The target is a flavodoxin domain-containing protein from Evtepia sp., possibly a single domain of it. Its binding site combines a group of loops with the helices beside them.

Target sequence: MNALIVYGSCYGTSQRYAQALSQKTGIPARPFRQVGSLDGVDTLVYIGGLYAGTVMGLKQTLGKLPKEKHPRFLLATVGLGDPAREETVQTIRASLAKQVPEALQKSAVYFHLRGGIDYKVLRPKHKLMMAMFIRFLKKKPRETMDPDTRTMVDTYGGAVDFVDLESLAPLIAQLT

Starting minibinder, the initial parent sequence: GDDEDKALLRAAKLLALAILFVVKNDDDDDDDDDDDDNDSAKEFAKELLSAAKSAGKNGSKKVRKIYLLINFFVVQ

Here is the predicted structure of the unmutated complex.
């Protein structure tokens, strides 16, 4: 098995998962910007952070696949939403259907990992966007807020780390 | 009610326009690391604006879609 882990991470959470997976499986991990060619890769594991409905670096990485040969494709998303919630997973999966080429979707295996946020380290653009989002989310009565909205509102301005490396177990099982 | 839903939809339209303004100003920056970030944010804002502008449809479903989109925005 010639496998490669590729990751897309803006604030390091997806990188933490990718590095832990690499340590547990022995598969090399590379940030997406350092991947030049996917020739000879028969198993591609992508771990990427969700941003604005897309997976960081995924489009660029999949654009490097040989036209005639598709590797086994495993995709893990990292987001603040709780993947135990069916609605959260369904929303993520609907977005992935727009990003993953149809030829890969038939055999793709998806995993949904939970990340975090630390407002102290956000770039000014992201701080501003989050401030606008939180102001909007708070316009709805609290009793009507879903759990993911409540998490975003309750954690605003601080730091939360929902990373759970044990959640890699199903992905490790696919690779061993 | 319906009036609350319409007010939230108007607020969502303003939010989408504010995101487009923020992304437009950032595109003038020389920082190449944000190129895909800004493209994703532009598409998100367009989807948000489309959901906010739908007239004559169930306002509660449109508001729910907007909340789902926003919850999906968070960076990692």

All structures here are modeled, so read every binding effect as a prediction rather than a measurement.

Are L8K and A11L harmful or helpful to the complex? In the binder's first helix, L8 touches target K139, and A11 touches F136 and K139. The pair is predicted to be harmful. L11 keeps both partners, but K8 loses contact, perhaps repelled by the target lysine.

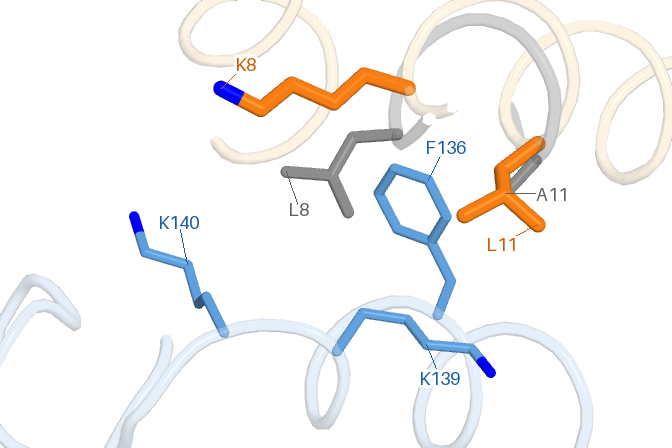
L8K and A11L near target F136, K139 and K140, with old side chains gray, new ones orange and target residues blue. Each close-up shows one of several predicted models, with close polar atoms joined by dashes; some don't hold up in repeat predictions, and the text doesn't count them.

Do D37M and V75P make the binder bind better? D37, in the second helix, hydrogen-bonds to target Y51 and H126 and pairs with K125; V75, in the tail, touches target Y11, Y51 and H126. Yes, predicted binding rises, and this candidate becomes the parent sequence. M37 lies against target C10, Y51 and H126, and P75 against Y11 and Y51. This aromatic patch may prefer nonpolar neighbors, and proline may stiffen the tail.

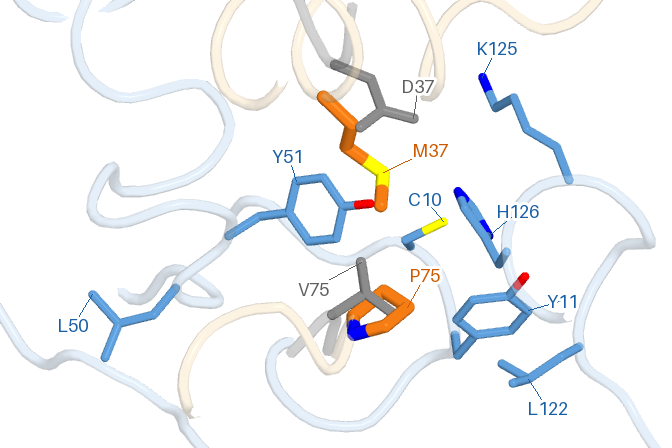
D37M and V75P near target C10, Y11, Y51 and H126.

Are M37I and V74L positive, negative or null for affinity? M37 touches target C10, Y51 and H126, while tail residue V74 meets L80, I117, M130 and M152. Negative, the prediction says. Both replacements keep those partners, so their contacts leave the drop unexplained.

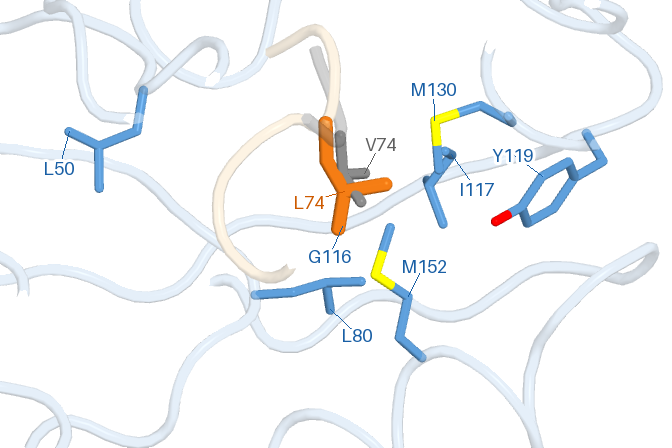
V74L among target L80, I117, M130 and M152.

Should L8F with D32G be a priority to make? L8 now rests on target F136, and second-helix D32 contacts target R33. There is no particular reason, as predicted binding is about unchanged. F8 additionally reaches target K140 while G32 only grazes R33; the effects may be small or may cancel.

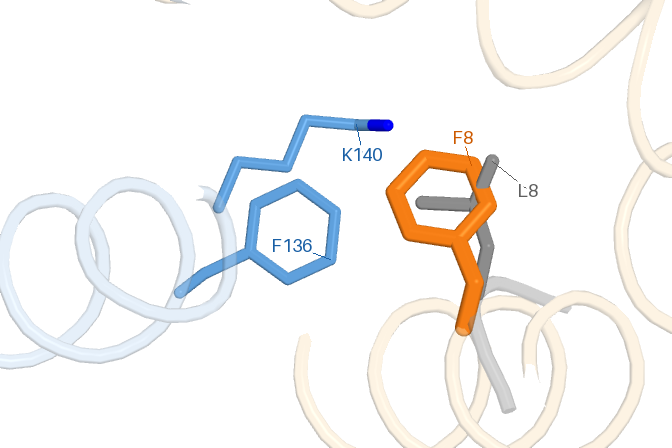
L8F beside target F136 and K140.

With F73L and V74I, does the binder hold on any differently? F73, ending the third helix, touches target Y51, A52, M129 and F133, and V74 sits by L80 and I117. Yes, its predicted hold weakens. I74 keeps valine's partners, but L73 loses target Y51 and M129, suggesting that the aromatic ring fills this space better.

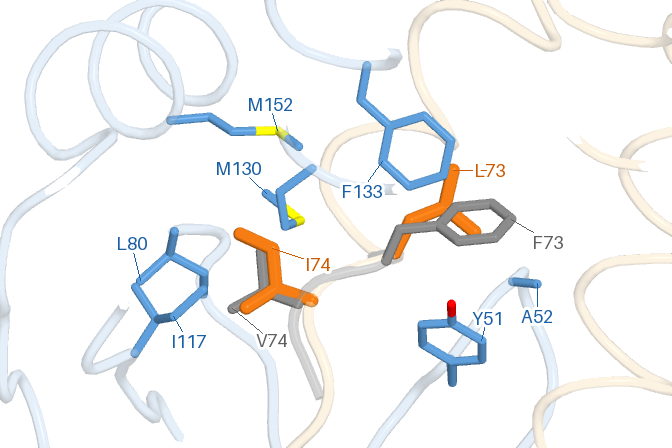
F73L and V74I near target Y51, A52, L80 and F133.

Do L15M and I19N harm or help the complex? In the first helix, L15 covers target M132, F133 and F136, and I19 meets M129 and F133. They are predicted to harm it greatly. M15 keeps the same partners, while N19 puts an amide against target M129, M132 and F133. Burying that polar group is a plausible cost.

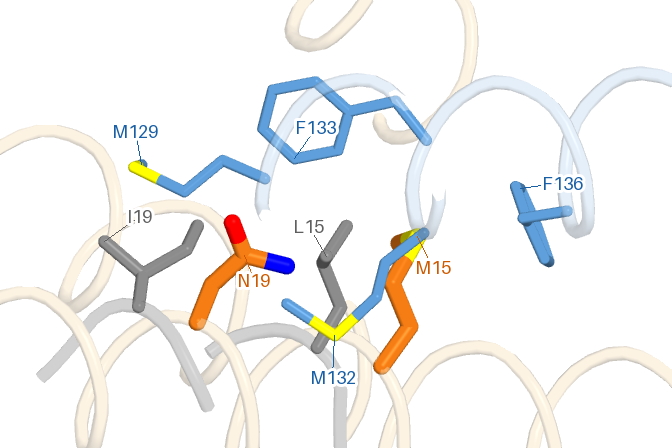
L15M and I19N against target M129, M132, F133 and F136.

Do L69E and I70V improve binding? In the third helix, L69 grazes target G53 and T91, while I70 reaches F133, F136, L137 and M152. No, predicted binding falls. E69 makes little contact, and the shorter V70 loses target F136 and M152, probably leaving a hydrophobic gap.

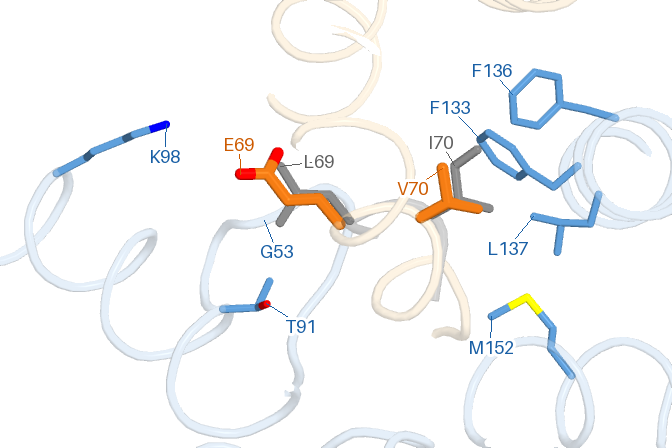
L69E and I70V near target T91, F133, F136 and M152.

How do E47N and L69K rate for affinity? Second-helix E47 has no lasting target partner in this parent sequence, and L69 only brushes target G53 and T91. Most likely negative, by prediction. N47 also finds no partner, and K69 approaches target K98. Repulsion may contribute, but with glutamate also in a weaker candidate, losing leucine itself may matter.

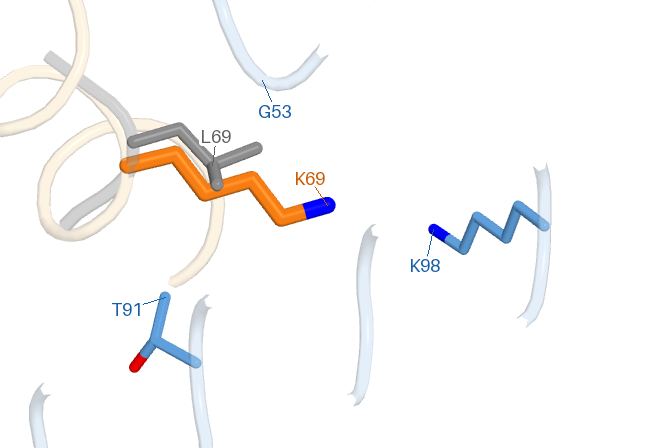
L69K near target G53, T91 and K98.

Do N38K and I70V deserve priority? Second-helix N38 hydrogen-bonds to target K125, and I70 nestles among F133, F136, L137 and M152. No, binding is expected to fall. K38 gives up the hydrogen bond, and V70 again loses target F136 and M152; either loss could be responsible.

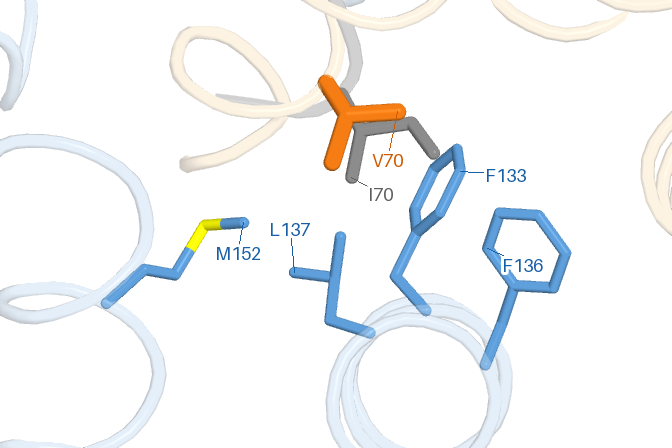
I70V beside target F133, F136, L137 and M152.

Do S40T and Y67E change the binder's hold? Second-helix S40 touches target Y51 and hydrogen-bonds to T54; third-helix Y67 lies against target F136, L137 and K140. Yes, it is predicted to hold better, and this becomes the parent sequence. T40 keeps only target Y51. E67 still touches target F136 and L137 and adds a salt bridge to K140, a likely source of the gain.

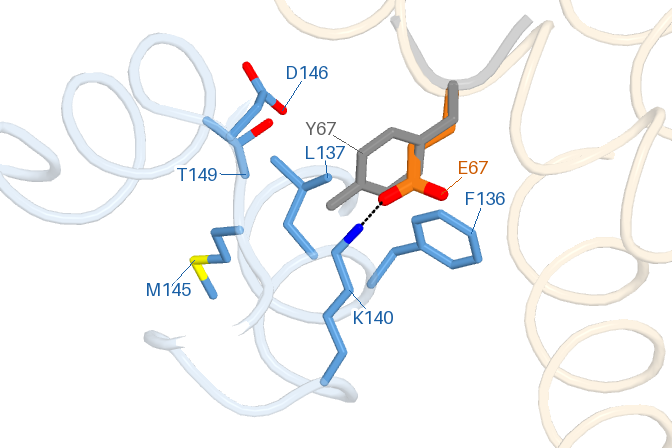
Y67E near target F136, L137 and K140.

Are D34N and L68M harmful or helpful? Second-helix D34 forms a salt bridge with target R123, and third-helix L68 skims target T91. Neither; the prediction is roughly neutral. N34 drops the bridge while M68 settles against T91, so the bridge may be dispensable or its loss offset.

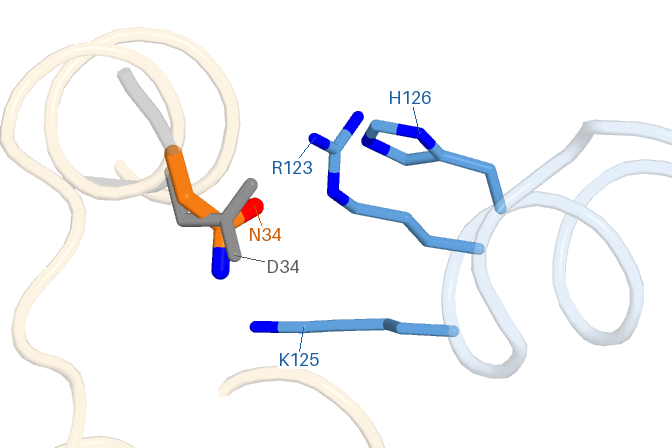
D34N near target R123, K125 and H126.

Do N38A and E67D strengthen binding? N38 hydrogen-bonds to target K125, while E67 pairs with K140 and touches F136 and L137. No, predicted binding is far worse. A38 loses its bond. D67 keeps the salt bridge but leaves the hydrophobic residues and sits near the negative target D146, suggesting that reach matters alongside charge.

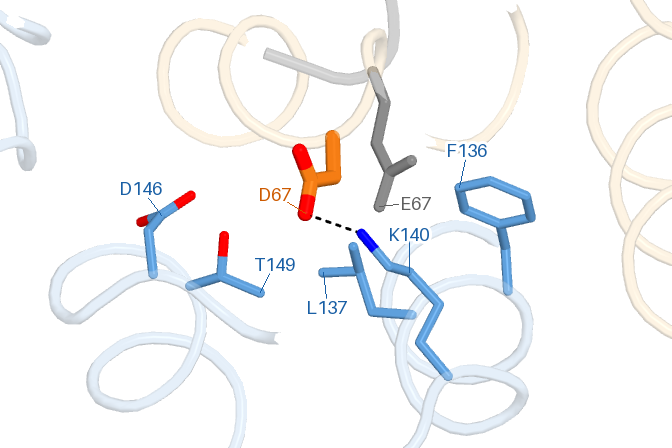
E67D near target F136, L137, K140 and D146.

Are F72Q and V74P positive, negative or null? Third-helix F72 touches target L50, A52, T88, T91 and I92, and V74 meets L80, I117 and M130. Positive in the prediction, so this candidate becomes the parent sequence. Q72 hydrogen-bonds to target S95 and the T91 backbone, and adds a backbone bond to G53. P74 touches target L80, M130 and M152. The polar bonds, a more rigid tail or both could account for the gain.

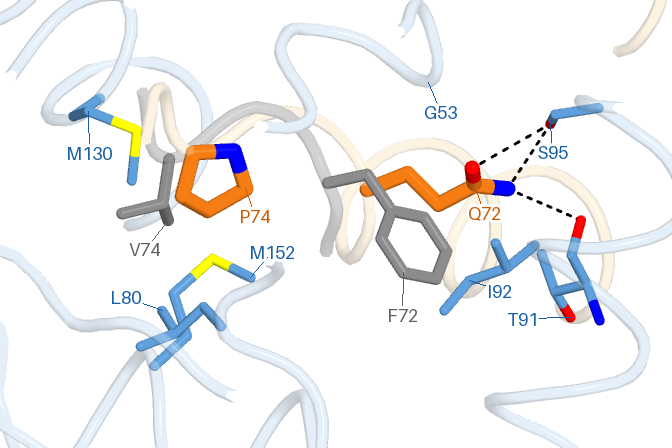
F72Q and V74P near target G53, L80, T91, S95 and M130.

Should L8F with F44R be prioritized? L8 here touches target K139, and second-helix F44 touches A52 and F133. No, predicted binding declines. F8 moves to target F136 and K140; R44 hydrogen-bonds to the A52 backbone but loses F133. Since L8F appeared in a neutral candidate earlier, the lost ring at 44 is the likelier cause.

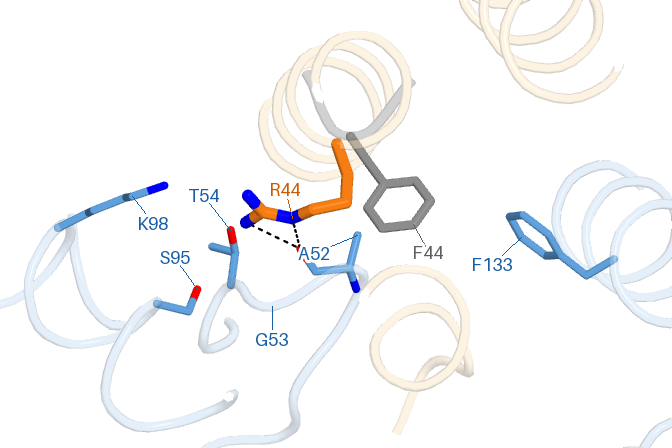
F44R near target A52 and F133.

Does the binder hold on differently with A11D and D32E? A11 touches target F136 and K139, while D32 now lacks a steady partner. Not really; the predicted hold is about the same. D11 forms a salt bridge with target K139, and E32 with R33. Competition from water may leave such pairs worth little.

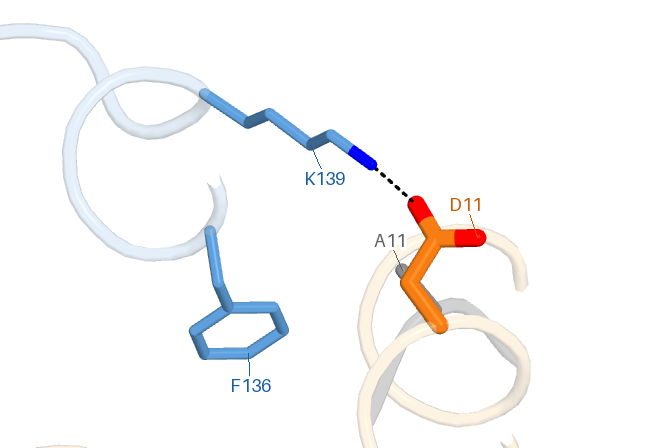
A11D beside target F136 and K139.

Do L68H and F73M hurt or help? L68 now touches target E87 and D146, and F73 spans Y51, A52, M129, M130 and F133. They are predicted to hurt. H68 hydrogen-bonds to target E87, but M73 loses both target methionines and a backbone bond to A52, again suggesting that the ring matters.

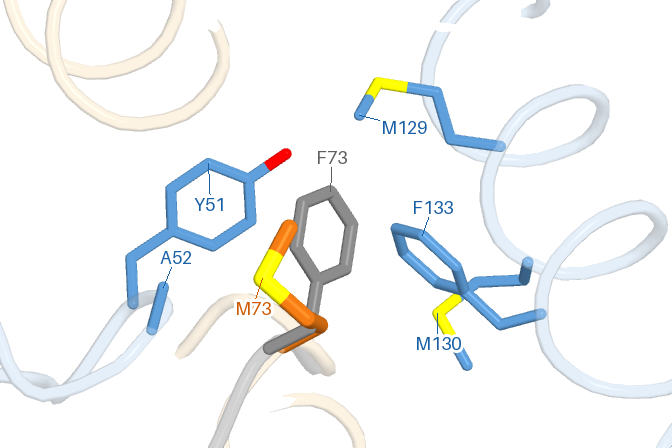
F73M among target Y51, A52, M129, M130 and F133.

Do E67W and P75Y make binding tighter? E67 pairs with target K140 and hydrogen-bonds to T149 and the D146 backbone; P75 touches target C10, Y11, Y51 and H126. No, predicted binding drops sharply. W67 meets target F136, L137 and K140 but forfeits the polar bonds. Y75 newly reaches target L122 and M130 and hydrogen-bonds to Y51, yet may loosen the tail.

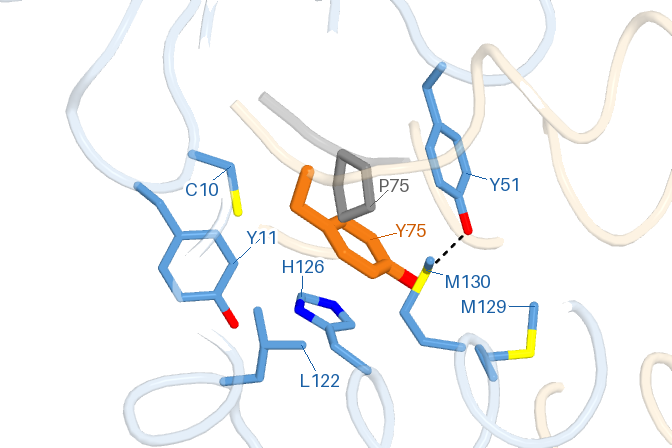
P75Y among target Y11, Y51, L122, H126 and M130.

The best design carries D37M, S40T, Y67E, F72Q, V74P and P75 from V75P. It is predicted to bind far better than the start, with a confidently modeled interface.

Final sequence: GDDEDKALLRAAKLLALAILFVVKNDDDDDDDDDDDMNDTAKEFAKELLSAAKSAGKNGSKKVRKIELLINQFPPQ

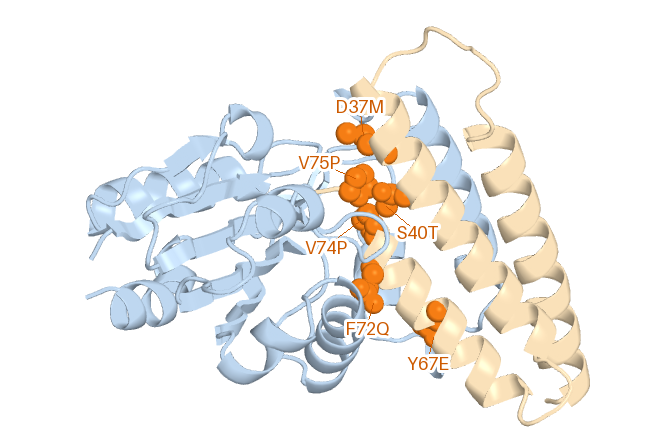
The final complex, with the target pale blue, the binder pale orange and side chains that differ from the start as orange spheres.

Because mutations came in pairs, individual credit remains an inference. The predictions favor hydrophobic cover for target M129, M132, F133 and F136, supplied by binder L15, I19, F44, I70 and F73. They favor methionine at 37 against target Y51, and prolines at 74 and 75 leading to Q76, whose backbone bonds to target Y11, G12 and T13. Polar groups appear most useful where they fit precisely: binder E67 by target K140 and T149, Q72 by S95, and possibly N38 by K125.

The predictions argue against smaller or non-aromatic replacements for binder F44 and F73, shortening I70, a polar residue at 19, either charge at 69, and aspartate or tryptophan at 67. Extra salt bridges from binder positions 11 and 32 bring no clear predicted gain.